A minibinder for a Bacillales glutaredoxin

The target was glutaredoxin from Bacillales.

Target sequence: MAEVNVILWSREGCQACRQTKAYLKEKGYAYSNIDVEGKDFLRDVLELKYGIRHVPVIEIGRDGVYEAVLDGDPNRIEALLAGYRTEGKPAGV

Starting binder sequence: PSKKDVENLLEDFMKEVKRVASKSPEIIVSTLMDFVINNALKLMSKKDRRKAEKTMDELLKEFKKRPTRRTAKKVVIKLIDIITQNMLKHQ

Here is the predicted structure of the unmutated complex.
Amino acid sequence: MAEVNVILWSREGCQACRQTKAYLKEKGYAYSNIDVEGKDFLRDVLELKYGIRHVPVIEIGRDGVYEAVLDGDPNRIEALLAGYRTEGKPAGV
Amino acid sequence: PSKKDVENLLEDFMKEVKRVASKSPEIIVSTLMDFVINNALKLMSKKDRRKAEKTMDELLKEFKKRPTRRTAKKVVIKLIDIITQNMLKHQ
């Protein structure tokens, strides 16, 4: 499967989250959204996995193996996606 | 299972993570593996359950080679991923 998954962790009232959503939409990248608003346990997950509690967080990967963009940097998003487009790159290596 | 059911499951799992955080690596892993077996696997399709069980067996075998707090944390993160992937299926 050549398909890559993009997961956005976001909340209401977050300007950076809105900018990230706009970027993904402009580029036509499909993504799944995880809304952390009012759900402290979801922030606990981010803290455990990545050491931060803020959003946006973009996870990119497939087959249950993900790499994260923690600062919303479009260059990092593009770099990760480019790696999957070259086919044969194992997720998470 | 509904999206809300999976969210409640993840919330309860994170409560267990906090409850056992001060215990030995072996207790952390056994407790959280049992949680997933008793609560999460029941909500999965037969196919997804088998895949999750295989992943969990592999995680346990790797953990036993070097049972440390660091390797226990890696197991916990992977168990979270098993649970959250079910959230995305119901989105």
């Amino acid at each position: 499967m050549a398909e890559v998954n993009v997961i956005l962790w976001s909340r209401e009232g977050c300007q950076a989250c809105r900018q990230t959503k706009a970027y993904l939409k402009e580029k036509g990248y499909a993504y799944s959204n995880i809304d952390v608003e009012g759900k402290d346990f979801l922030r606990d997950v981010l803290e455990l996995k990545y050491g931060i509690r803020h959003v946006p967080v973009i996870e990119i990967g497939r087959d249950g193996v993900y790499e994260a963009v923690l600062d919303g940097d479009p260059n990092r998003i593009e770099a990760l996606l480019a790696g999957y487009r070259t086919e044969g790159k194992p997720a998470g290596v | 299972p509904s999206k809300k059911d999976v969210e409640n499951l993840l919330e309860d799992f994170m409560k267990e993570v906090k409850r056992v955080a001060s215990k030995s690596p072996e207790i952390i892993v056994s407790t959280l593996m049992d949680f997933v077996i008793n609560n999460a696997l029941k909500l999965m399709s037969k196919k997804d359950r088998r895949k999750a069980e295989k992943t969990m067996d592999e995680l346990l075998k790797e953990f036993k080679k070097r049972p440390t707090r660091r390797t226990a944390k890696k197991v916990v993160i992977k168990l979270i991923d098993i649970i959250t992937q079910n959230m995305l299926k119901h989105q």

All structures, and all judgments of whether binding rose, fell or held, were computed rather than measured.

Candidate 1. The starting design was the first parent, meaning the best design so far. The replacement I77K changed a helix 4 isoleucine that lay against the target's L48 and K49. Predicted affinity went down. The lysine touched only L48, and binder K73 lost its own contact with that leucine. A positive charge probably suited neither the hydrophobic L48 nor the similarly charged K49.

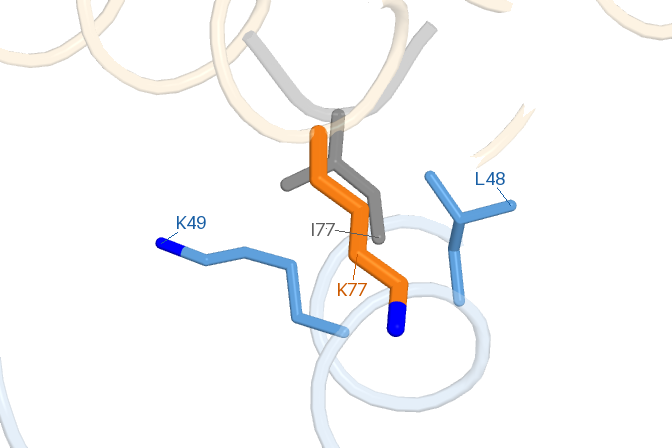
I77K beside target L48 and K49, with the old side chain gray, the new one orange and the target's residues blue. Only one of the repeated predictions is pictured each time, with dashes for its possible hydrogen bonds; a bond that most other predictions lack is treated as absent in the text.

Candidate 2. K73T shortened the helix 4 lysine that rested on target L48. On this prediction, binding would be about the same. The threonine only grazed L48, while binder K3 gained a hydrogen bond to the backbone of target N33. Either the lysine's contact mattered little or the new bond offset its loss. The parent stayed.

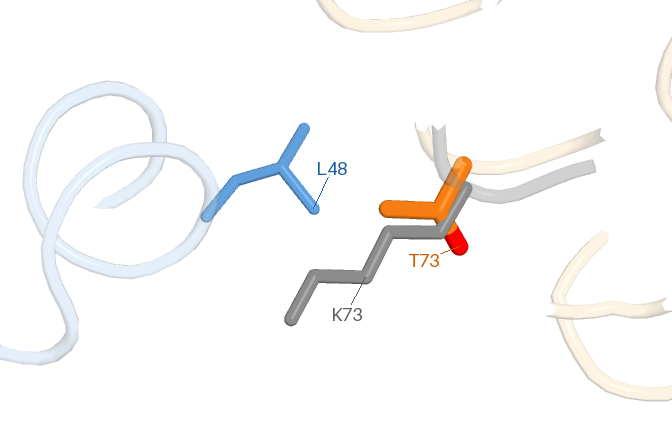
K73T beside target L48.

Candidate 3. Q91H replaced the binder's last residue, which touched target S32 and hydrogen-bonded to the backbone of N33. The modelled interaction was essentially undisturbed. The histidine found no lasting contact, suggesting that this loop position had contributed little. The replacement was not kept.

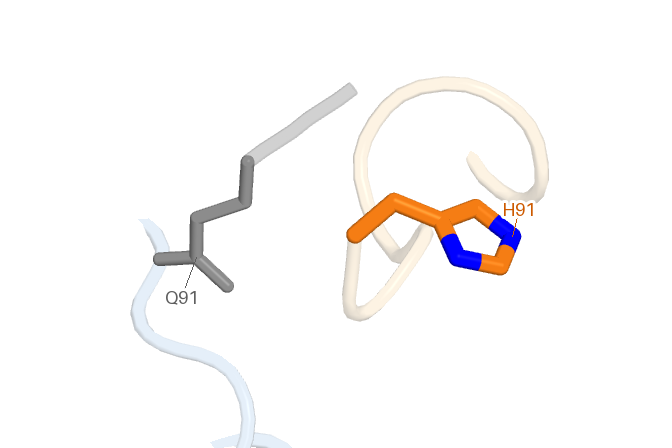
Q91H, with the old binder laid onto the new pose and no target residue near enough to draw.

Candidate 4. T71N and D81N came together on helix 4. T71 had no stable contact with the target, whereas D81 formed a salt bridge with target K49. According to the structural model, the pair increased binding, and this candidate became the parent. N71 remained out of contact, but N81 hydrogen-bonded to both K49 and the backbone of target G64, and nestled against that glycine. An amide can donate as well as accept hydrogen bonds, which may explain the gain, although neither replacement was tested alone.

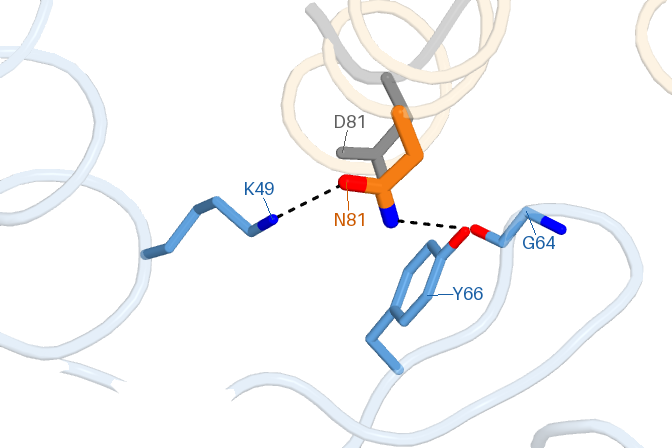
D81N among target K49, G64 and Y66.

Candidate 5. E7L replaced a helix 1 glutamate salt-bridged to target K39, and N81V replaced the asparagine bonded to target K49 and G64. With both applied, predicted binding was greatly reduced. L7 lay against target L42 and V81 against G64, but the salt bridge and both hydrogen bonds were gone. The nonpolar contacts probably could not make up for them, though the blame could not be divided between the replacements.

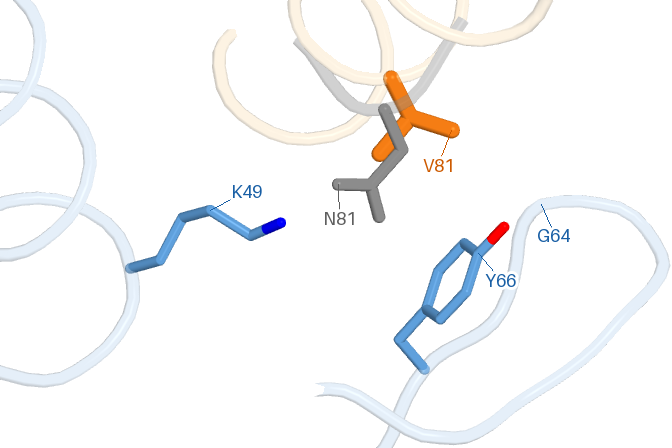
N81V among target K49, G64 and Y66.

Candidate 6. K78R changed a helix 4 lysine that only brushed target V65. Computed affinity rose sharply, and R78 was carried forward in the new parent. The arginine hydrogen-bonded to the backbone of target G64, while binder E7 lost its packing against target K39. Arginine may have fitted this edge of the target better than lysine, but the contacts did not explain so large a gain.

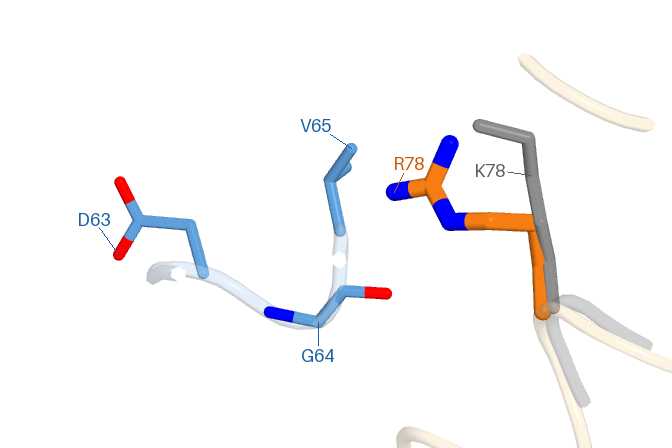
K78R beside target D63, G64 and V65.

Candidate 7. K3Y put an aromatic ring early in helix 1, where the lysine had no persistent target contact. The prediction was for stronger binding, and this candidate became the parent. Y3 lightly touched target N33, I34 and D35. Binder E7 now packed against target K39 and F41, although binder K4 came near the like charge of K39. With the ring's own contacts so faint, the benefit may have come from how helix 1 settled.

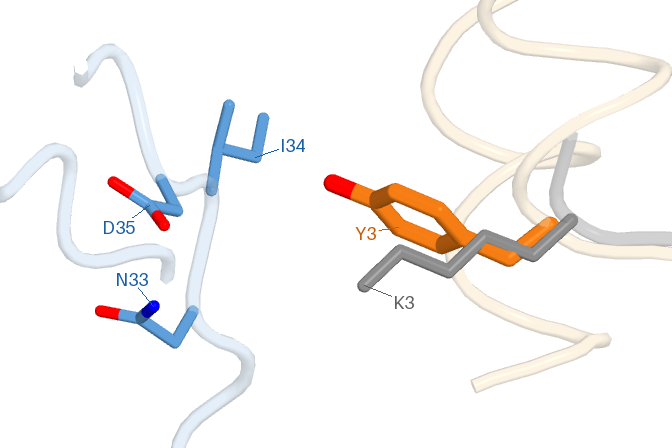
K3Y beside target N33, I34 and D35.

Candidate 8. K18R exchanged one positive side chain for another on helix 1, where the lysine formed a salt bridge with target D44. The computed interaction held steady, and the parent stayed. R18 scarcely reached D44, so the bridge was probably a minor contributor, as charge pairs exposed to water often are.

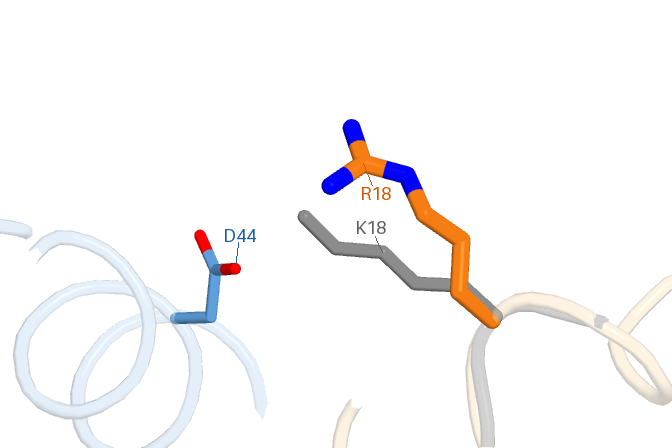
K18R beside target D44.

Candidate 9. N81H replaced the asparagine that hydrogen-bonded to target K49 and G64 and, in this parent, also lay against Y66. In the model, this decreased binding. The histidine kept the G64 bond and the packing but not the bond to K49, and a salt bridge between binder K51 and target D63 also disappeared. The ring apparently could not serve both partners as the amide had.

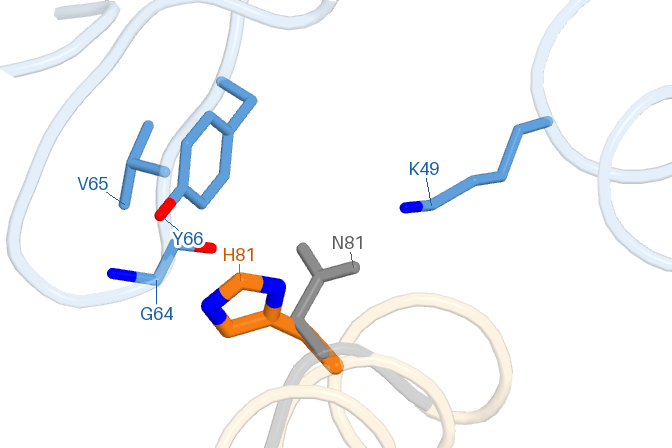
N81H among target K49, G64, V65 and Y66.

Candidate 10. Y3H changed the tyrosine that skimmed target N33, I34 and D35, while N81I changed the asparagine engaged with target K49, G64 and Y66. With these applied, binding was expected to be far weaker. The binder could not be placed reliably, so no new contacts could be read. Isoleucine's inability to form side-chain hydrogen bonds was a plausible cause, but Y3H may have contributed.

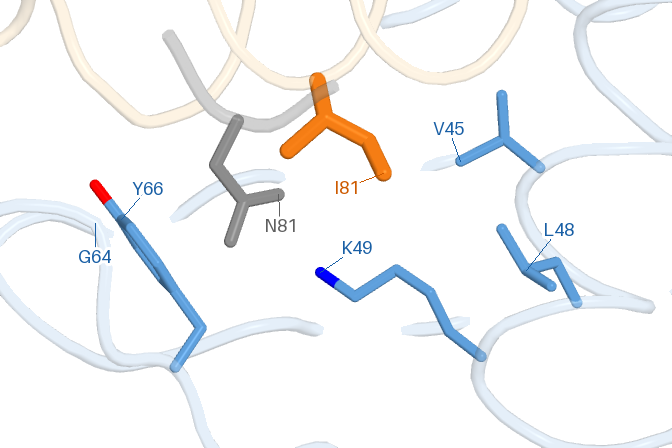
N81I with target V45, L48, K49, G64 and Y66.

Candidate 11. R78M removed the charge from the arginine, which in this parent rested on target V65 without bonding to G64. Predicted affinity was about level, and R78 was retained. The methionine rested on V65 too. Neither the charge nor the backbone bond therefore seemed essential, and a long side chain that settled against the valine may have been enough.

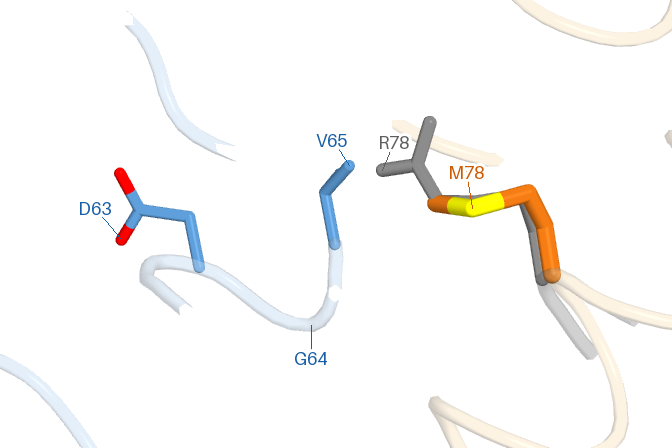
R78M beside target D63, G64 and V65.

Candidate 12. N81Y put a tyrosine in place of the asparagine linking target K49 and G64. On this prediction, binding would be much weaker. The ring packed against target G64 and Y66 but made neither hydrogen bond. Binder K51 also parted from target D63, and binder L88 from target S32. Because this replacement came alone, it gave clearer evidence that the site favored a compact hydrogen-bonding group over bulk.

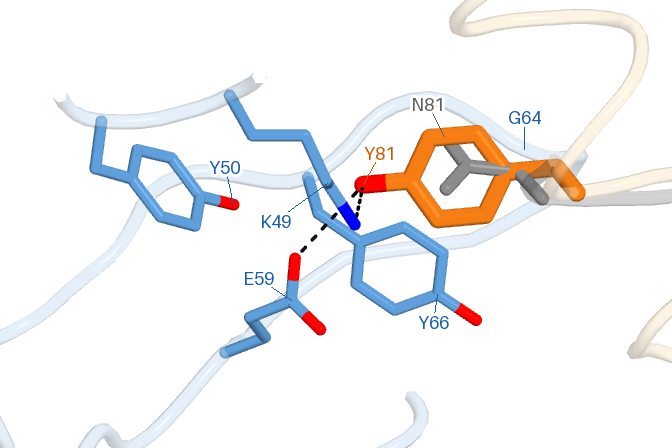
N81Y among target K49, Y50, E59, G64 and Y66.

Candidate 13. E7N replaced the glutamate that lay against target K39 and F41 and paired with the charge of K39. The modelled interaction was undermined. The asparagine still touched both residues but could not form the salt bridge. Since the packing survived, the missing negative charge was the likeliest cause.

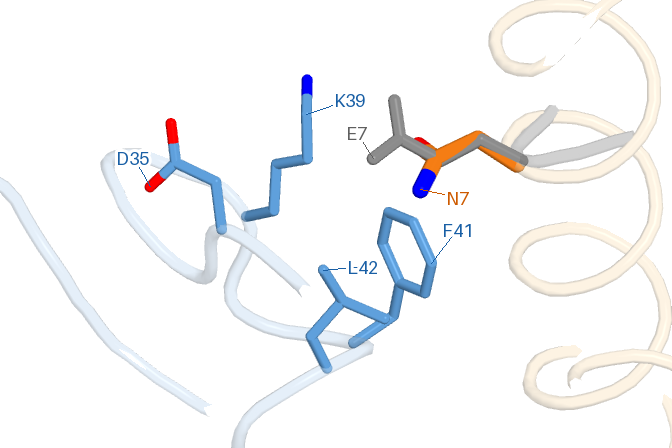
E7N among target D35, K39, F41 and L42.

Candidate 14. E7Y exchanged the same glutamate, the partner of target K39 and F41, for an aromatic residue. According to the structural model, binding decreased. The tyrosine hydrogen-bonded to the backbone of target D35 and lay against K39 and L42, while binder L88 lost touch with target I34. The new contacts apparently did not repay the loss of the salt bridge.

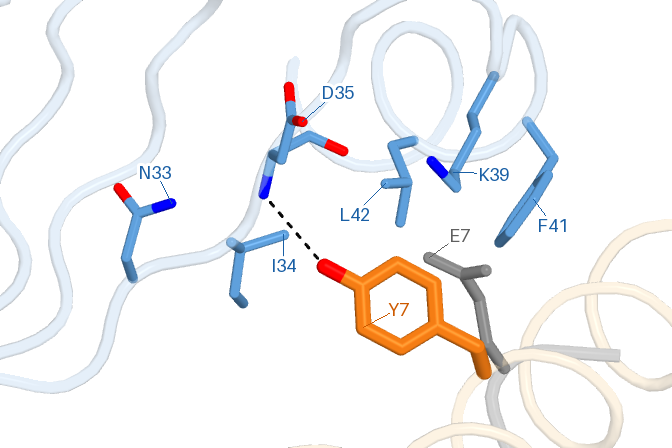
E7Y among target N33, I34, D35, K39, F41 and L42.

Candidate 15. Q85M changed a helix 4 glutamine that hydrogen-bonded to target Y66. With it applied, predicted binding was maintained, and the parent stayed. The methionine leaned on Y66 instead, perhaps trading a polar contact for a nonpolar one of similar worth.

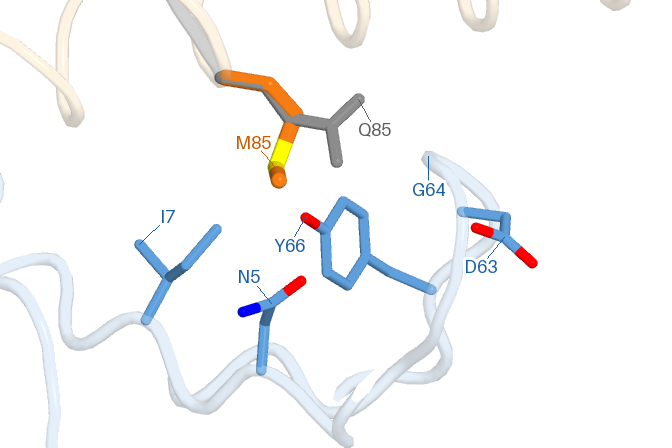
Q85M with target N5, I7, D63, G64 and Y66.

Candidate 16. I77V trimmed one carbon from the isoleucine lying against target L48 and K49. Computed affinity hardly moved, and I77 was retained. The valine contacted only K49. Taken with I77K, this suggested that the position tolerated a smaller hydrophobic residue more readily than a positive charge.

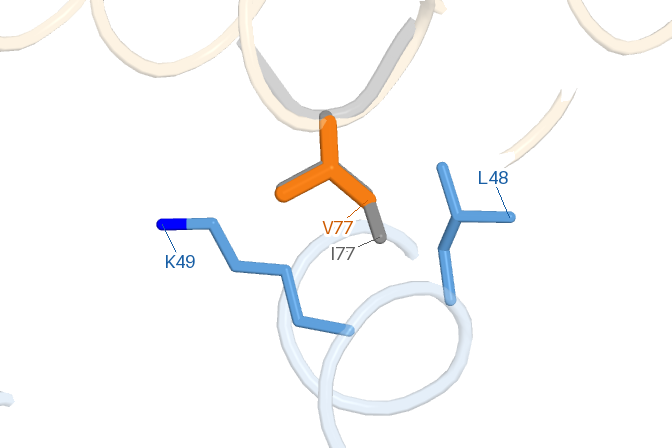
I77V beside target L48 and K49.

Candidate 17. Q85K put a lysine in place of the glutamine bonded to target Y66. The prediction was for much the same binding, so the parent stayed. K85 held no regular target contact. Binder R78 regained its bond to target G64, while binder K51 lost its bridge to target D63. Together with Q85M, this implied that the bond to Y66 was dispensable.

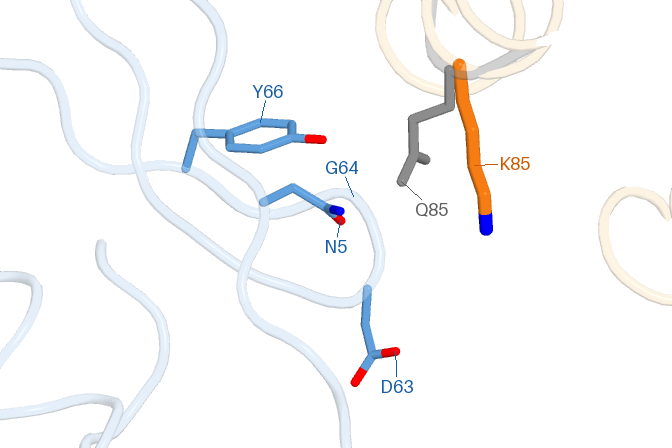
Q85K with target N5, D63, G64 and Y66.

Candidate 18. L88Y enlarged a helix 4 leucine that sat on the target's strand residues I7, S32 and I34. The modelled interaction was weakened. The tyrosine touched the same residues, but binder M14 lost contact with target F41, and binder Q91 lost its bond to target N33. The local contacts did not explain the decline, though the larger ring may have shifted the binder's seating.

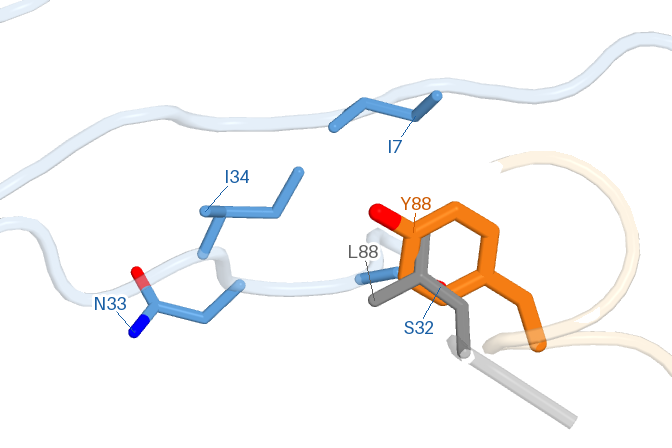
L88Y against target I7, S32, N33 and I34.

Candidate 19. M87I introduced a branched side chain on helix 4, where methionine lay against target I34. In the model, binding decreased. The isoleucine made no lasting target contact, although binder Y3 now packed against I34 and bonded to the backbone of target D35. The shorter side chain probably lacked methionine's reach.

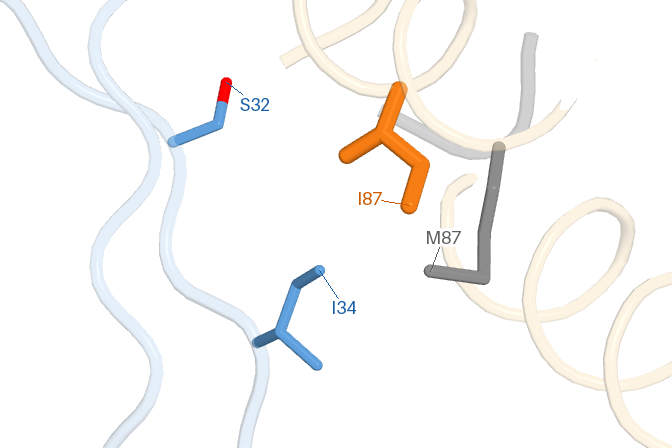
M87I beside target S32 and I34.

The best design overall was candidate 7, which carried K3Y, T71N, K78R and D81N. It was predicted to bind far better than the start, and its interface was modelled with confidence.

Final binder sequence: PSYKDVENLLEDFMKEVKRVASKSPEIIVSTLMDFVINNALKLMSKKDRRKAEKTMDELLKEFKKRPTRRNAKKVVIRLINIITQNMLKHQ

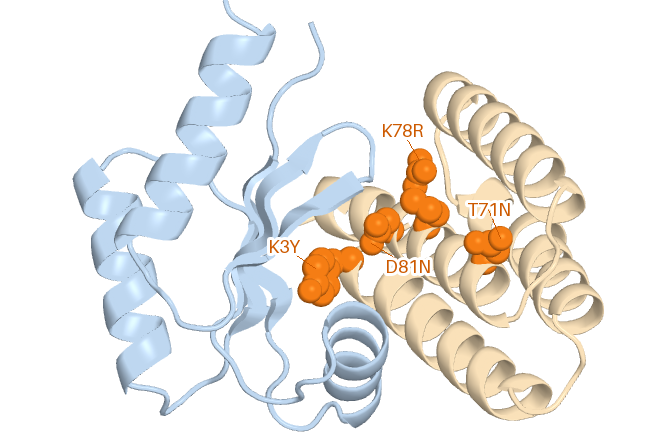
The whole final complex, with the target pale blue, the binder pale orange and the side chains that differ from the start shown as orange spheres.

The predictions favored a binder that met this target mainly through helices 1 and 4. The clearest polar preferences were asparagine at binder position 81, linking target K49 to the G64 backbone, and glutamate at 7, pairing with target K39. They also favored isoleucine or valine at 77 beside target L48 and K49, methionine at 87 and leucine at 88 on the target's strands, arginine or methionine at 78 against target V65, and tyrosine over lysine at 3. Binder L10, E11, M14 and I80 covered the target helix around F41 and V45 but were never varied, while positions 18, 73, 85 and 91 tolerated the replacements tried. The predictions argued against bulky or nonpolar residues at 81, loss of the negative charge at 7, lysine at 77, isoleucine at 87 and tyrosine at 88.